Nanobody design against the bacterial sulfur reduction protein DsrE

A glutamate on one helix of DsrE lay at the heart of this site, between a small hydrophobic patch and a run of charged side chains. Every structure and binding effect described here was predicted by computation, not measured.

Target sequence: MVKVQEPVKESFVILCASGFDHVARAKSALMFAALAAAAEYHTVVYCIQQGVDIMVRGAIQEYEKEHPSKPSLSQRLKEALDEGVEILCCSQTMENKGLTEEDLIEGARVSGAMTLIDITVDAKGVLCF

Starting nanobody: EVQLVESGGGLVQAGESLRLSCAASGSVVEKHIVGWYRQPPGKQREGVAAITADGDTAYAESVKGRFAISKANAKNTVYLQMNSLRPEDTAVYYCKVARDGRSYWGQGTQVTVSS

Predicted complex (target, then binder):
């Protein structure tokens, strides 16, 4: 009989500064986040600057009315959320944009800059977009 | 509710090939990431391969170049072609789909590779 110990999941962090200004980068950030989570990493997308814009409720849908594409940014986000990726939005960026947590999509939360430092110190991998 | 059924496992000799299939209920393969995972005897489950809704693939380093994941959206089925099998590939193989933050797993199919 083999005891199966549930390991502490290793973490993976995606820092995403790109949004509608660099949609291809934002798509890549979400794709690699979803894949890291599928590989059983505890995966966080930490959004700053324009990366916060894509987490505003309705924003992707409005963007995609004018910019259809495959793969779509909404599909990438859906895949990431389906895999259990955590989404954090920088509180300083939120304040600068006049946003509150109620403005964000379901599943995204506001977090401070020290959280980013803390999670990246412990991460097995960090990718920036 | 998603149901997944793996098939195609068996006993083979090292160097041989097997092809696993994962048949899913509904149209989930077209719209979600589907992954293959394995649990070797006495070890924890590990990721093997994944395919995104648009067909991008990723592989564990240990299987890269030997295994190939693919899918047929019309059949709602995902495949794992396993070539150049080794005894360390012996495991129960599972497919998984995630939807709305919830993971759905198949029952698993045993693959045993003898030396």
């Amino acid at each position: 009989m083999v005891k199966v110990q549930e390991p502490v999941k290793e973490s993976f962090v995606i820092l995403c500064a790109s949004g509608f200004d660099h949609v291809a980068r934002a798509k890549s950030a979400l794709m690699f986040a979803a894949l890291a989570a599928a590989a059983e990493y505890h995966t966080v997308v930490y959004c700053i600057q324009q990366g916060v814009d894509i987490m505003v409720r309705g924003a992707i849908q409005e963007y995609e009315k004018e910019h259809p594409s495959k793969p779509s940014l909404s599909q990438r986000l859906k895949e990431a959320l389906d895999e259990g990726v955590e989404i954090l939005c920088c509180s300083q960026t939120m304040e600068n944009k006049g946003l509150t947590e109620e403005d964000l999509i379901e599943g995204a939360r506001v977090s401070g800059a020290m959280t980013l430092i803390d999670i990246t110190v412990d991460a097995k991998g960090v990718l920036c977009f | 509710e998603v149901q997944l059924v793996e098939s195609g496992g068996g006993l083979v000799q090292a160097g041989e090939s097997l092809r696993l299939s994962c048949a899913a209920s509904g149209s989930v393969v077209e719209k979600h990431i589907v992954g293959w995972y394995r649990q070797p005897p006495g070890k924890q489950r590990e990721g093997v391969a994944a395919i995104t809704a648009d067909g991008d693939t990723a592989y564990a380093e240990s299987v890269k170049g030997r295994f190939a994941i693919s899918k047929a959206n019309a059949k709602n089925t995902v495949y794992l072609q396993m070539n150049s099998l080794r005894p360390e590939d012996t495991a129960v193989y599972y497919c998984k789909v995630a939807r709305d933050g919830r993971s759905y797993w198949g029952q698993g199919t045993q693959v045993t590779v003898s030396s």

Residues are numbered sequentially along each chain, not by an antibody scheme, and belong to the binder unless marked as the target's. The glutamate was target E79, and the patch comprised target M31, A34, L35 and A38. Each variant was made from, and compared with, the best design so far, called the reference.

Variant 1. K31R+H32Y changed CDR1, where K31 made a backbone hydrogen bond to target Q75 and H32 hydrogen-bonded to target D82. The variant was predicted to bind more weakly and was dropped. It could not be placed reliably on the target, leaving the cause unclear.

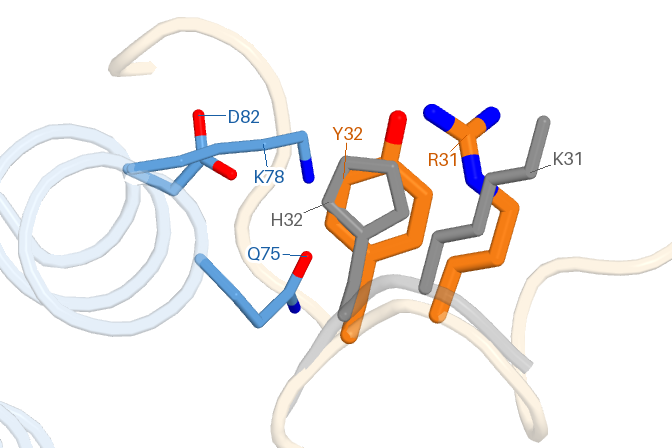
K31R+H32Y near target Q75, K78 and D82, with old side chains gray, new ones orange and target residues blue. Each close-up shows one of several predicted models, with close polar atoms joined by dashes; some don't hold up in repeat predictions, and the text doesn't count them.

Variant 2. H32Y+D54S paired the same tyrosine with a CDR2 mutation. D54 had rested against target P71 and formed a salt bridge with target R76, close to the like charge of target E79. The pair was predicted to destabilize the complex and was discarded. No dependable pose emerged, though the recurrence of H32Y suggested that the histidine mattered.

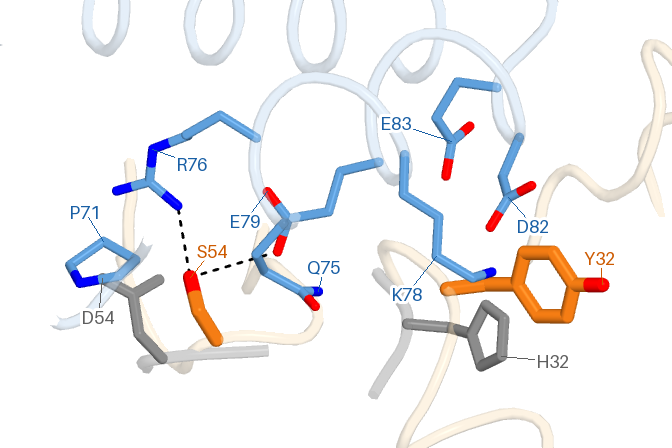
H32Y+D54S with target P71, R76, E79 and D82.

Variant 3. H32E+G101V replaced that histidine and a CDR3 glycine that grazed target L81 and D82. Weaker binding was predicted, so the start remained the reference. The geometry was uncertain, but a glutamate beside target D82 could have been repelled.

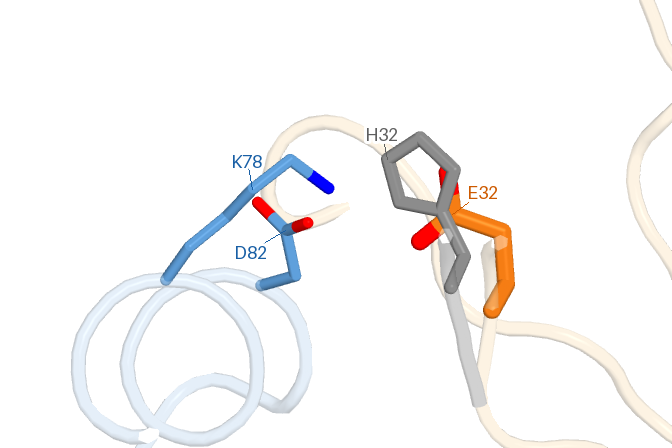
H32E beside target K78 and D82.

Variant 4. I33N+G101K altered the same glycine and CDR1's I33, which lay against target A34 and E79. This variant was predicted to bind more weakly and was set aside. Its contacts could not be assigned; lost nonpolar packing at position 33 was one possible cause.

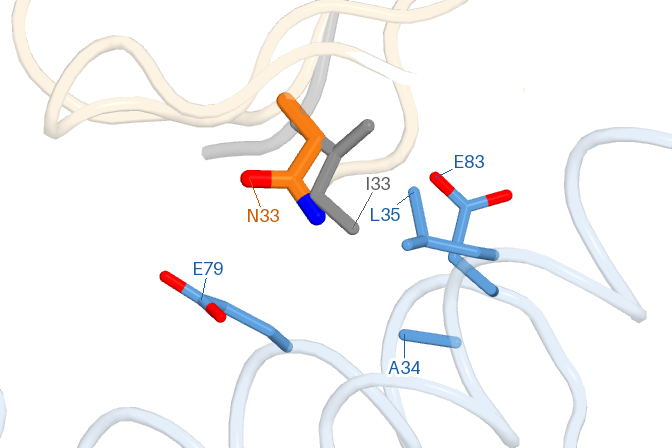
I33N among target A34, L35, E79 and E83.

Variant 5. R99I+D100E changed CDR3, where R99 brushed target D82 and D100 made a backbone hydrogen bond to it, bringing the acids close together. The mutations were predicted to stabilize the complex and entered the reference. I99 still made only glancing contact, while E100 kept the bond without the close like charge. The longer side chain may have eased repulsion, although neither mutation was tested alone.

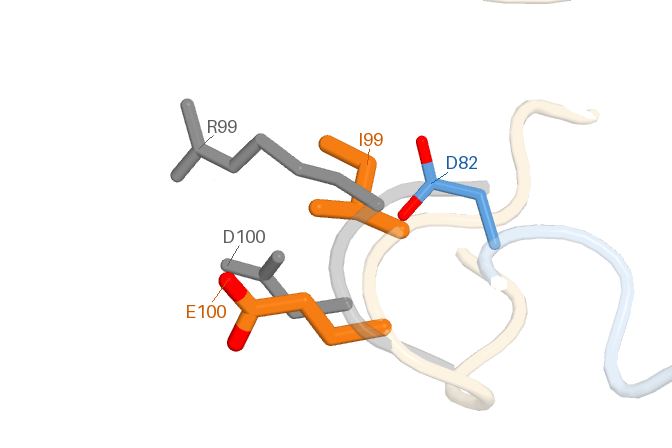
R99I+D100E beside target D82.

Variant 6. I33K+E100H replaced I33, now lying against target E79 and E83, and E100, whose backbone bonded to target D82. Predicted binding was far weaker, and both were rejected. No reliable pose showed why, but nearby acids evidently did not guarantee a benefit from adding lysine.

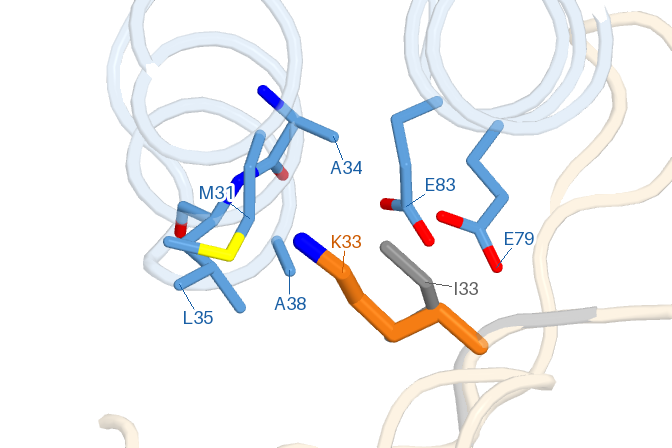
I33K laid onto the earlier design's pose, near target A34, A38, E79 and E83.

Variant 7. I33L alone moved the branch point of the side chain touching target E79 and E83. The variant was predicted to bind more tightly and became the reference. L33 settled against target A34. Since the isomers share size and nonpolar character, a better shape fit was the likely reason.

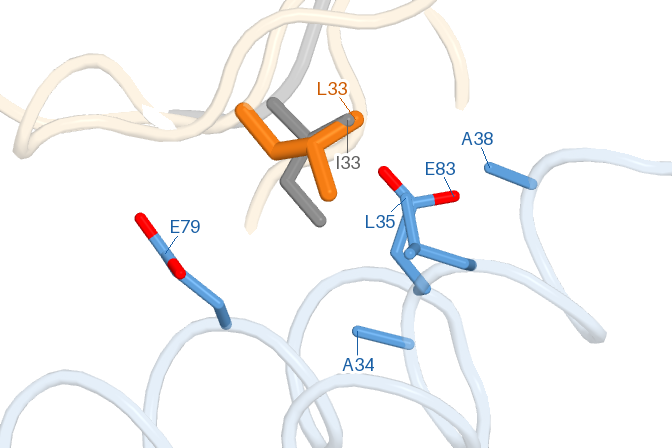
I33L with target A34, L35, A38, E79 and E83.

Variant 8. A53S+E100D shortened the glutamate bonded to target D82 and added a hydroxyl to CDR2's A53, which touched target Q75 and made a backbone hydrogen bond to target E79. Together they were predicted to destabilize the complex and were not kept. S53 hydrogen-bonded to target Q75 and E79, and D100 gained a salt bridge with target K78. However, D100 again sat near the charge of target D82, K31 lost its backbone bonds to target Q75 and K78, and H32 lost its bond to target K78. These costs may have outweighed the gains.

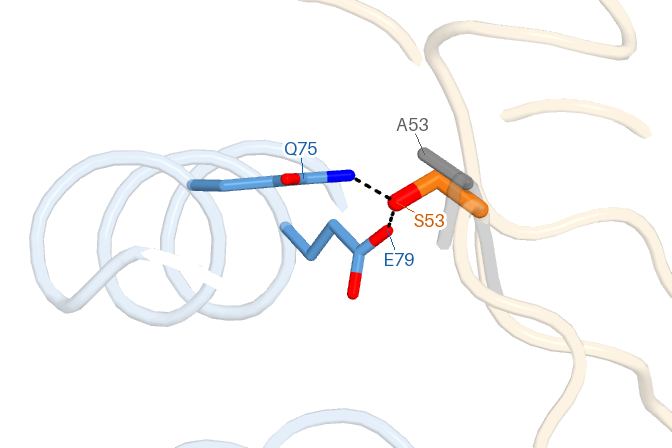
A53S beside target Q75 and E79.

Variant 9. T52H+A53S combined the same serine with a mutation of T52, which only skimmed target R76 and E79. Tighter binding was predicted, and both were carried forward. H52 packed against target L35 and E79, and both new side chains hydrogen-bonded to that glutamate, which L33 now touched too. Fuller engagement of target E79 plausibly offset the loss of K31's backbone bonds.

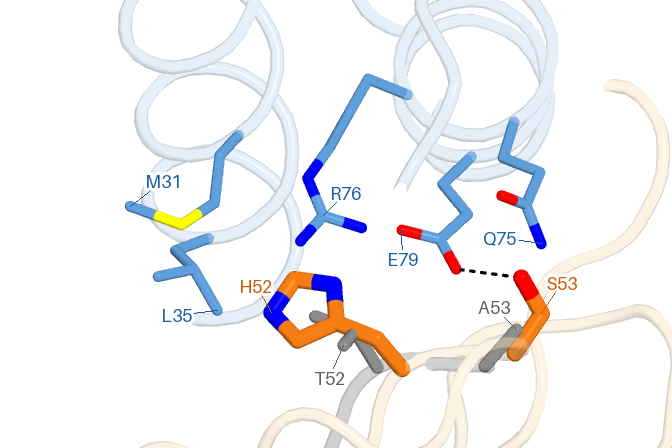
T52H+A53S with target L35, Q75, R76 and E79.

Variant 10. K31T+A98L changed K31, by now in marginal contact with target K78, and CDR3's A98, which sat against target E83. The pair was predicted to destabilize the complex greatly and was dropped. Leucine may have been too bulky there, but no trustworthy pose confirmed this.

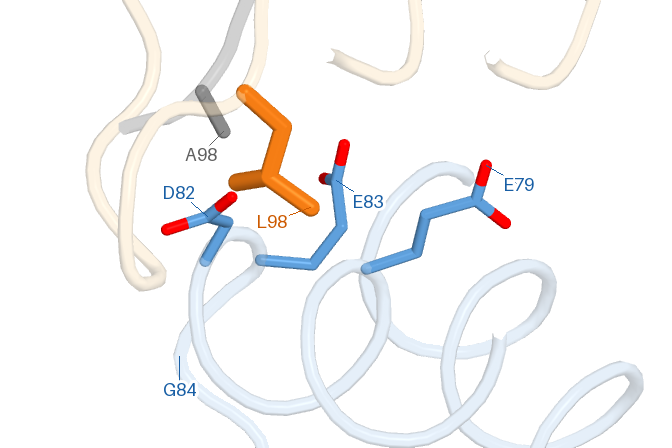
A98L laid onto the earlier design's pose, near target D82, E83 and G84.

Variant 11. L33I+H52S replaced two residues packed against target E79; H52 also hydrogen-bonded to it and touched target L35. The variant was predicted to bind much more weakly, and the reference stood. Its placement was unresolved. Undoing the leucine gain of variant 7 probably contributed, and the small serine may have cost further packing.

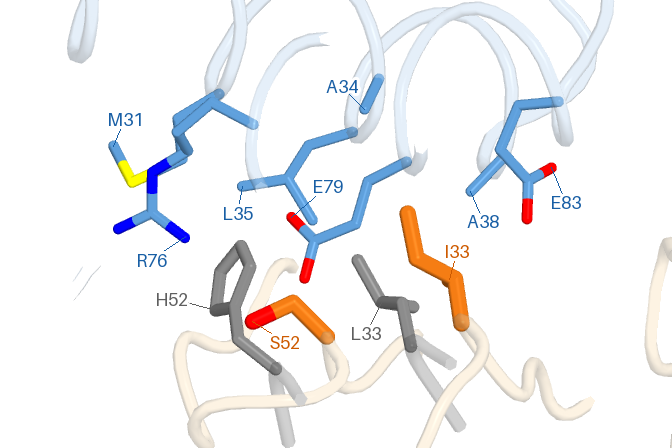
L33I+H52S among target A34, L35, E79 and E83.

Variant 12. L33Q put an amide in place of the leucine lying against target E79. This alone was predicted to destabilize the complex severely, so leucine stayed. The new contacts were uncertain, but the result fitted the asparagine and lysine variants in suggesting that position 33 needed a nonpolar side chain.

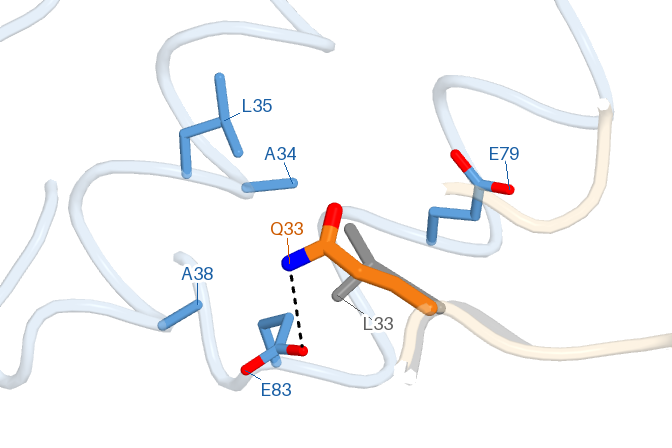
L33Q with target A34, A38, E79 and E83.

Variant 13. D54Y+G101L enlarged D54, still beside target P71, R76 and E79, and G101, which now shared a backbone-to-backbone hydrogen bond with target D82. Far weaker binding was predicted, and neither was retained. Y54 gave up the salt bridge to target R76, lay against target K70, P71 and Q75, and hydrogen-bonded to target S72. L101 kept the backbone bond and reached target G84, while H52 traded packing on target E79 for target M31. These plentiful contacts did not explain so large a decline.

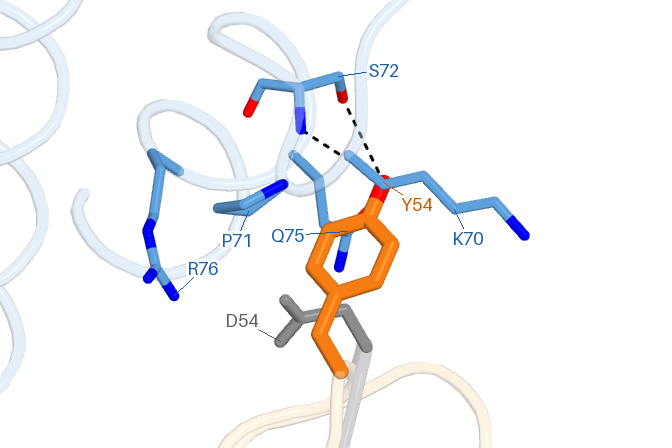
D54Y with target K70, P71, S72, Q75 and R76.

Variant 14. H52T+D54A removed the histidine contacting target L35 and E79 and the aspartate paired with target R76. The variant was predicted to bind more tightly and took over as the reference. T52 made only faint contacts and A54 still touched target P71, while L33 gained packing against target A34 and A38 and a backbone bond to target E79. Relief of repulsion from that glutamate and better seating of L33 may have outweighed losing the salt bridge and H32's bond to target K78, though the mutations' effects were not separated.

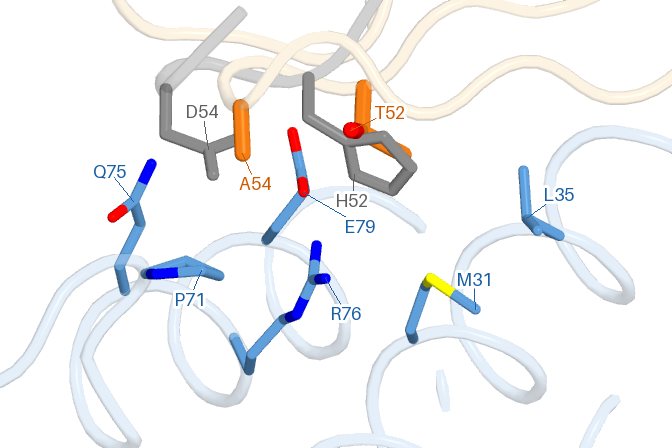
H52T+D54A with target L35, P71, R76 and E79.

Variant 15. T52Y+K96Y placed tyrosines at the lightly engaged T52 and at CDR3's K96, the salt-bridge partner of target E83. They were predicted to destabilize the complex greatly and were rejected. Without a credible pose, both crowding at position 52 and loss of the charge pair remained possible causes.

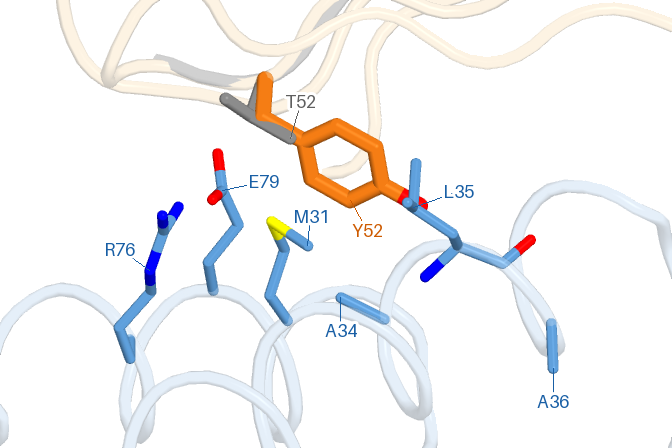
T52Y laid onto the earlier design's pose, near target M31, L35, R76 and E79.

Variant 16. E100I+G101Y changed the CDR3 residues whose backbones bonded to target D82. Predicted binding was much weaker, leaving the reference unchanged. The arrangement was uncertain; a branched residue followed by a bulky replacement for glycine might have distorted the loop.

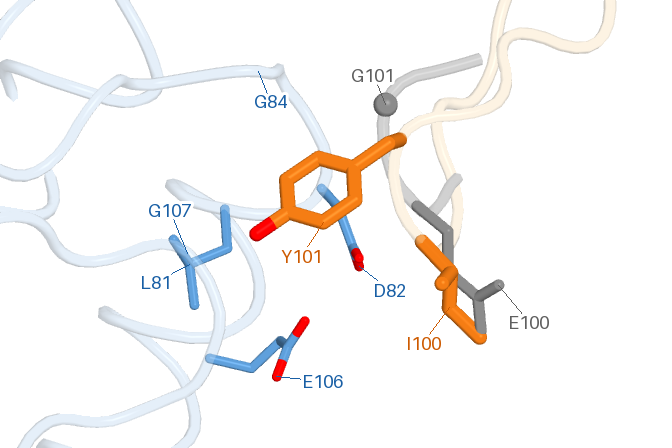
E100I+G101Y near target L81, D82 and G84.

Variant 17. S53Y replaced the serine hydrogen-bonded to target Q75 and E79. The variant was predicted to bind about as tightly as the reference, which was retained. Y53 kept the bond to target Q75 and the backbone bond to target E79, packed along target Q75, R76 and E79, and bonded to the backbone of target S72. These additions perhaps only balanced the lost side-chain bond to the glutamate.

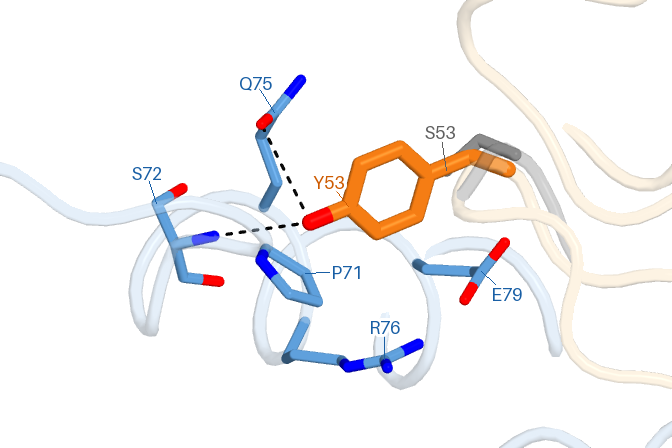
S53Y with target S72, Q75, R76 and E79.

The best design was variant 14, which carried I33L+A53S+D54A+R99I+D100E. It was predicted to bind far more tightly than the start, with a confidently modelled interface.

Final nanobody: EVQLVESGGGLVQAGESLRLSCAASGSVVEKHLVGWYRQPPGKQREGVAAITSAGDTAYAESVKGRFAISKANAKNTVYLQMNSLRPEDTAVYYCKVAIEGRSYWGQGTQVTVSS

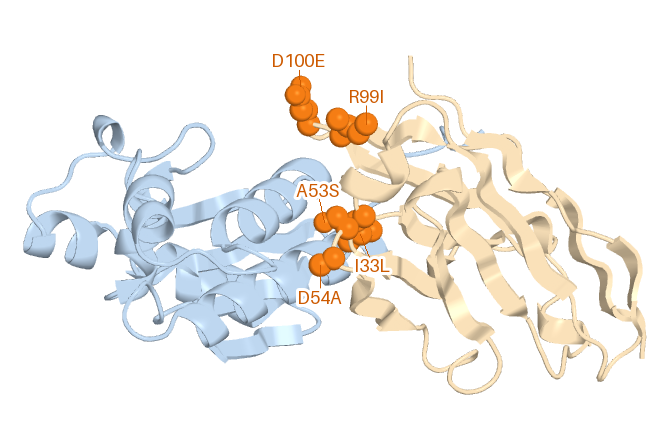
The final complex, with the target pale blue, the binder pale orange and side chains that differ from the start as orange spheres.

For this target, the predictions most clearly favored leucine at position 33, against target A34, A38, E79 and E83. In CDR2 they favored threonine at 52, serine at 53 bonding to target Q75 and E79 (tyrosine was tolerated), and a small neutral residue at 54 against target P71. In CDR3 they favored I99, E100 and G101, the last two holding target D82 through their backbones. Most of these loop preferences rested on paired mutations.

The favored interface also kept H32 bonded to target D82, and K96 and a small A98 against target E83. Other contacts were present but never varied: framework Y37 and R45 with target A38 and E40, D56 with target M31 and R76, and A58 with target L35. The predictions argued against polar side chains at 33 and, less directly, against replacing H32 or K96, adding bulk at 54, 98 or 101, or placing carboxylates close to target E79 or D82.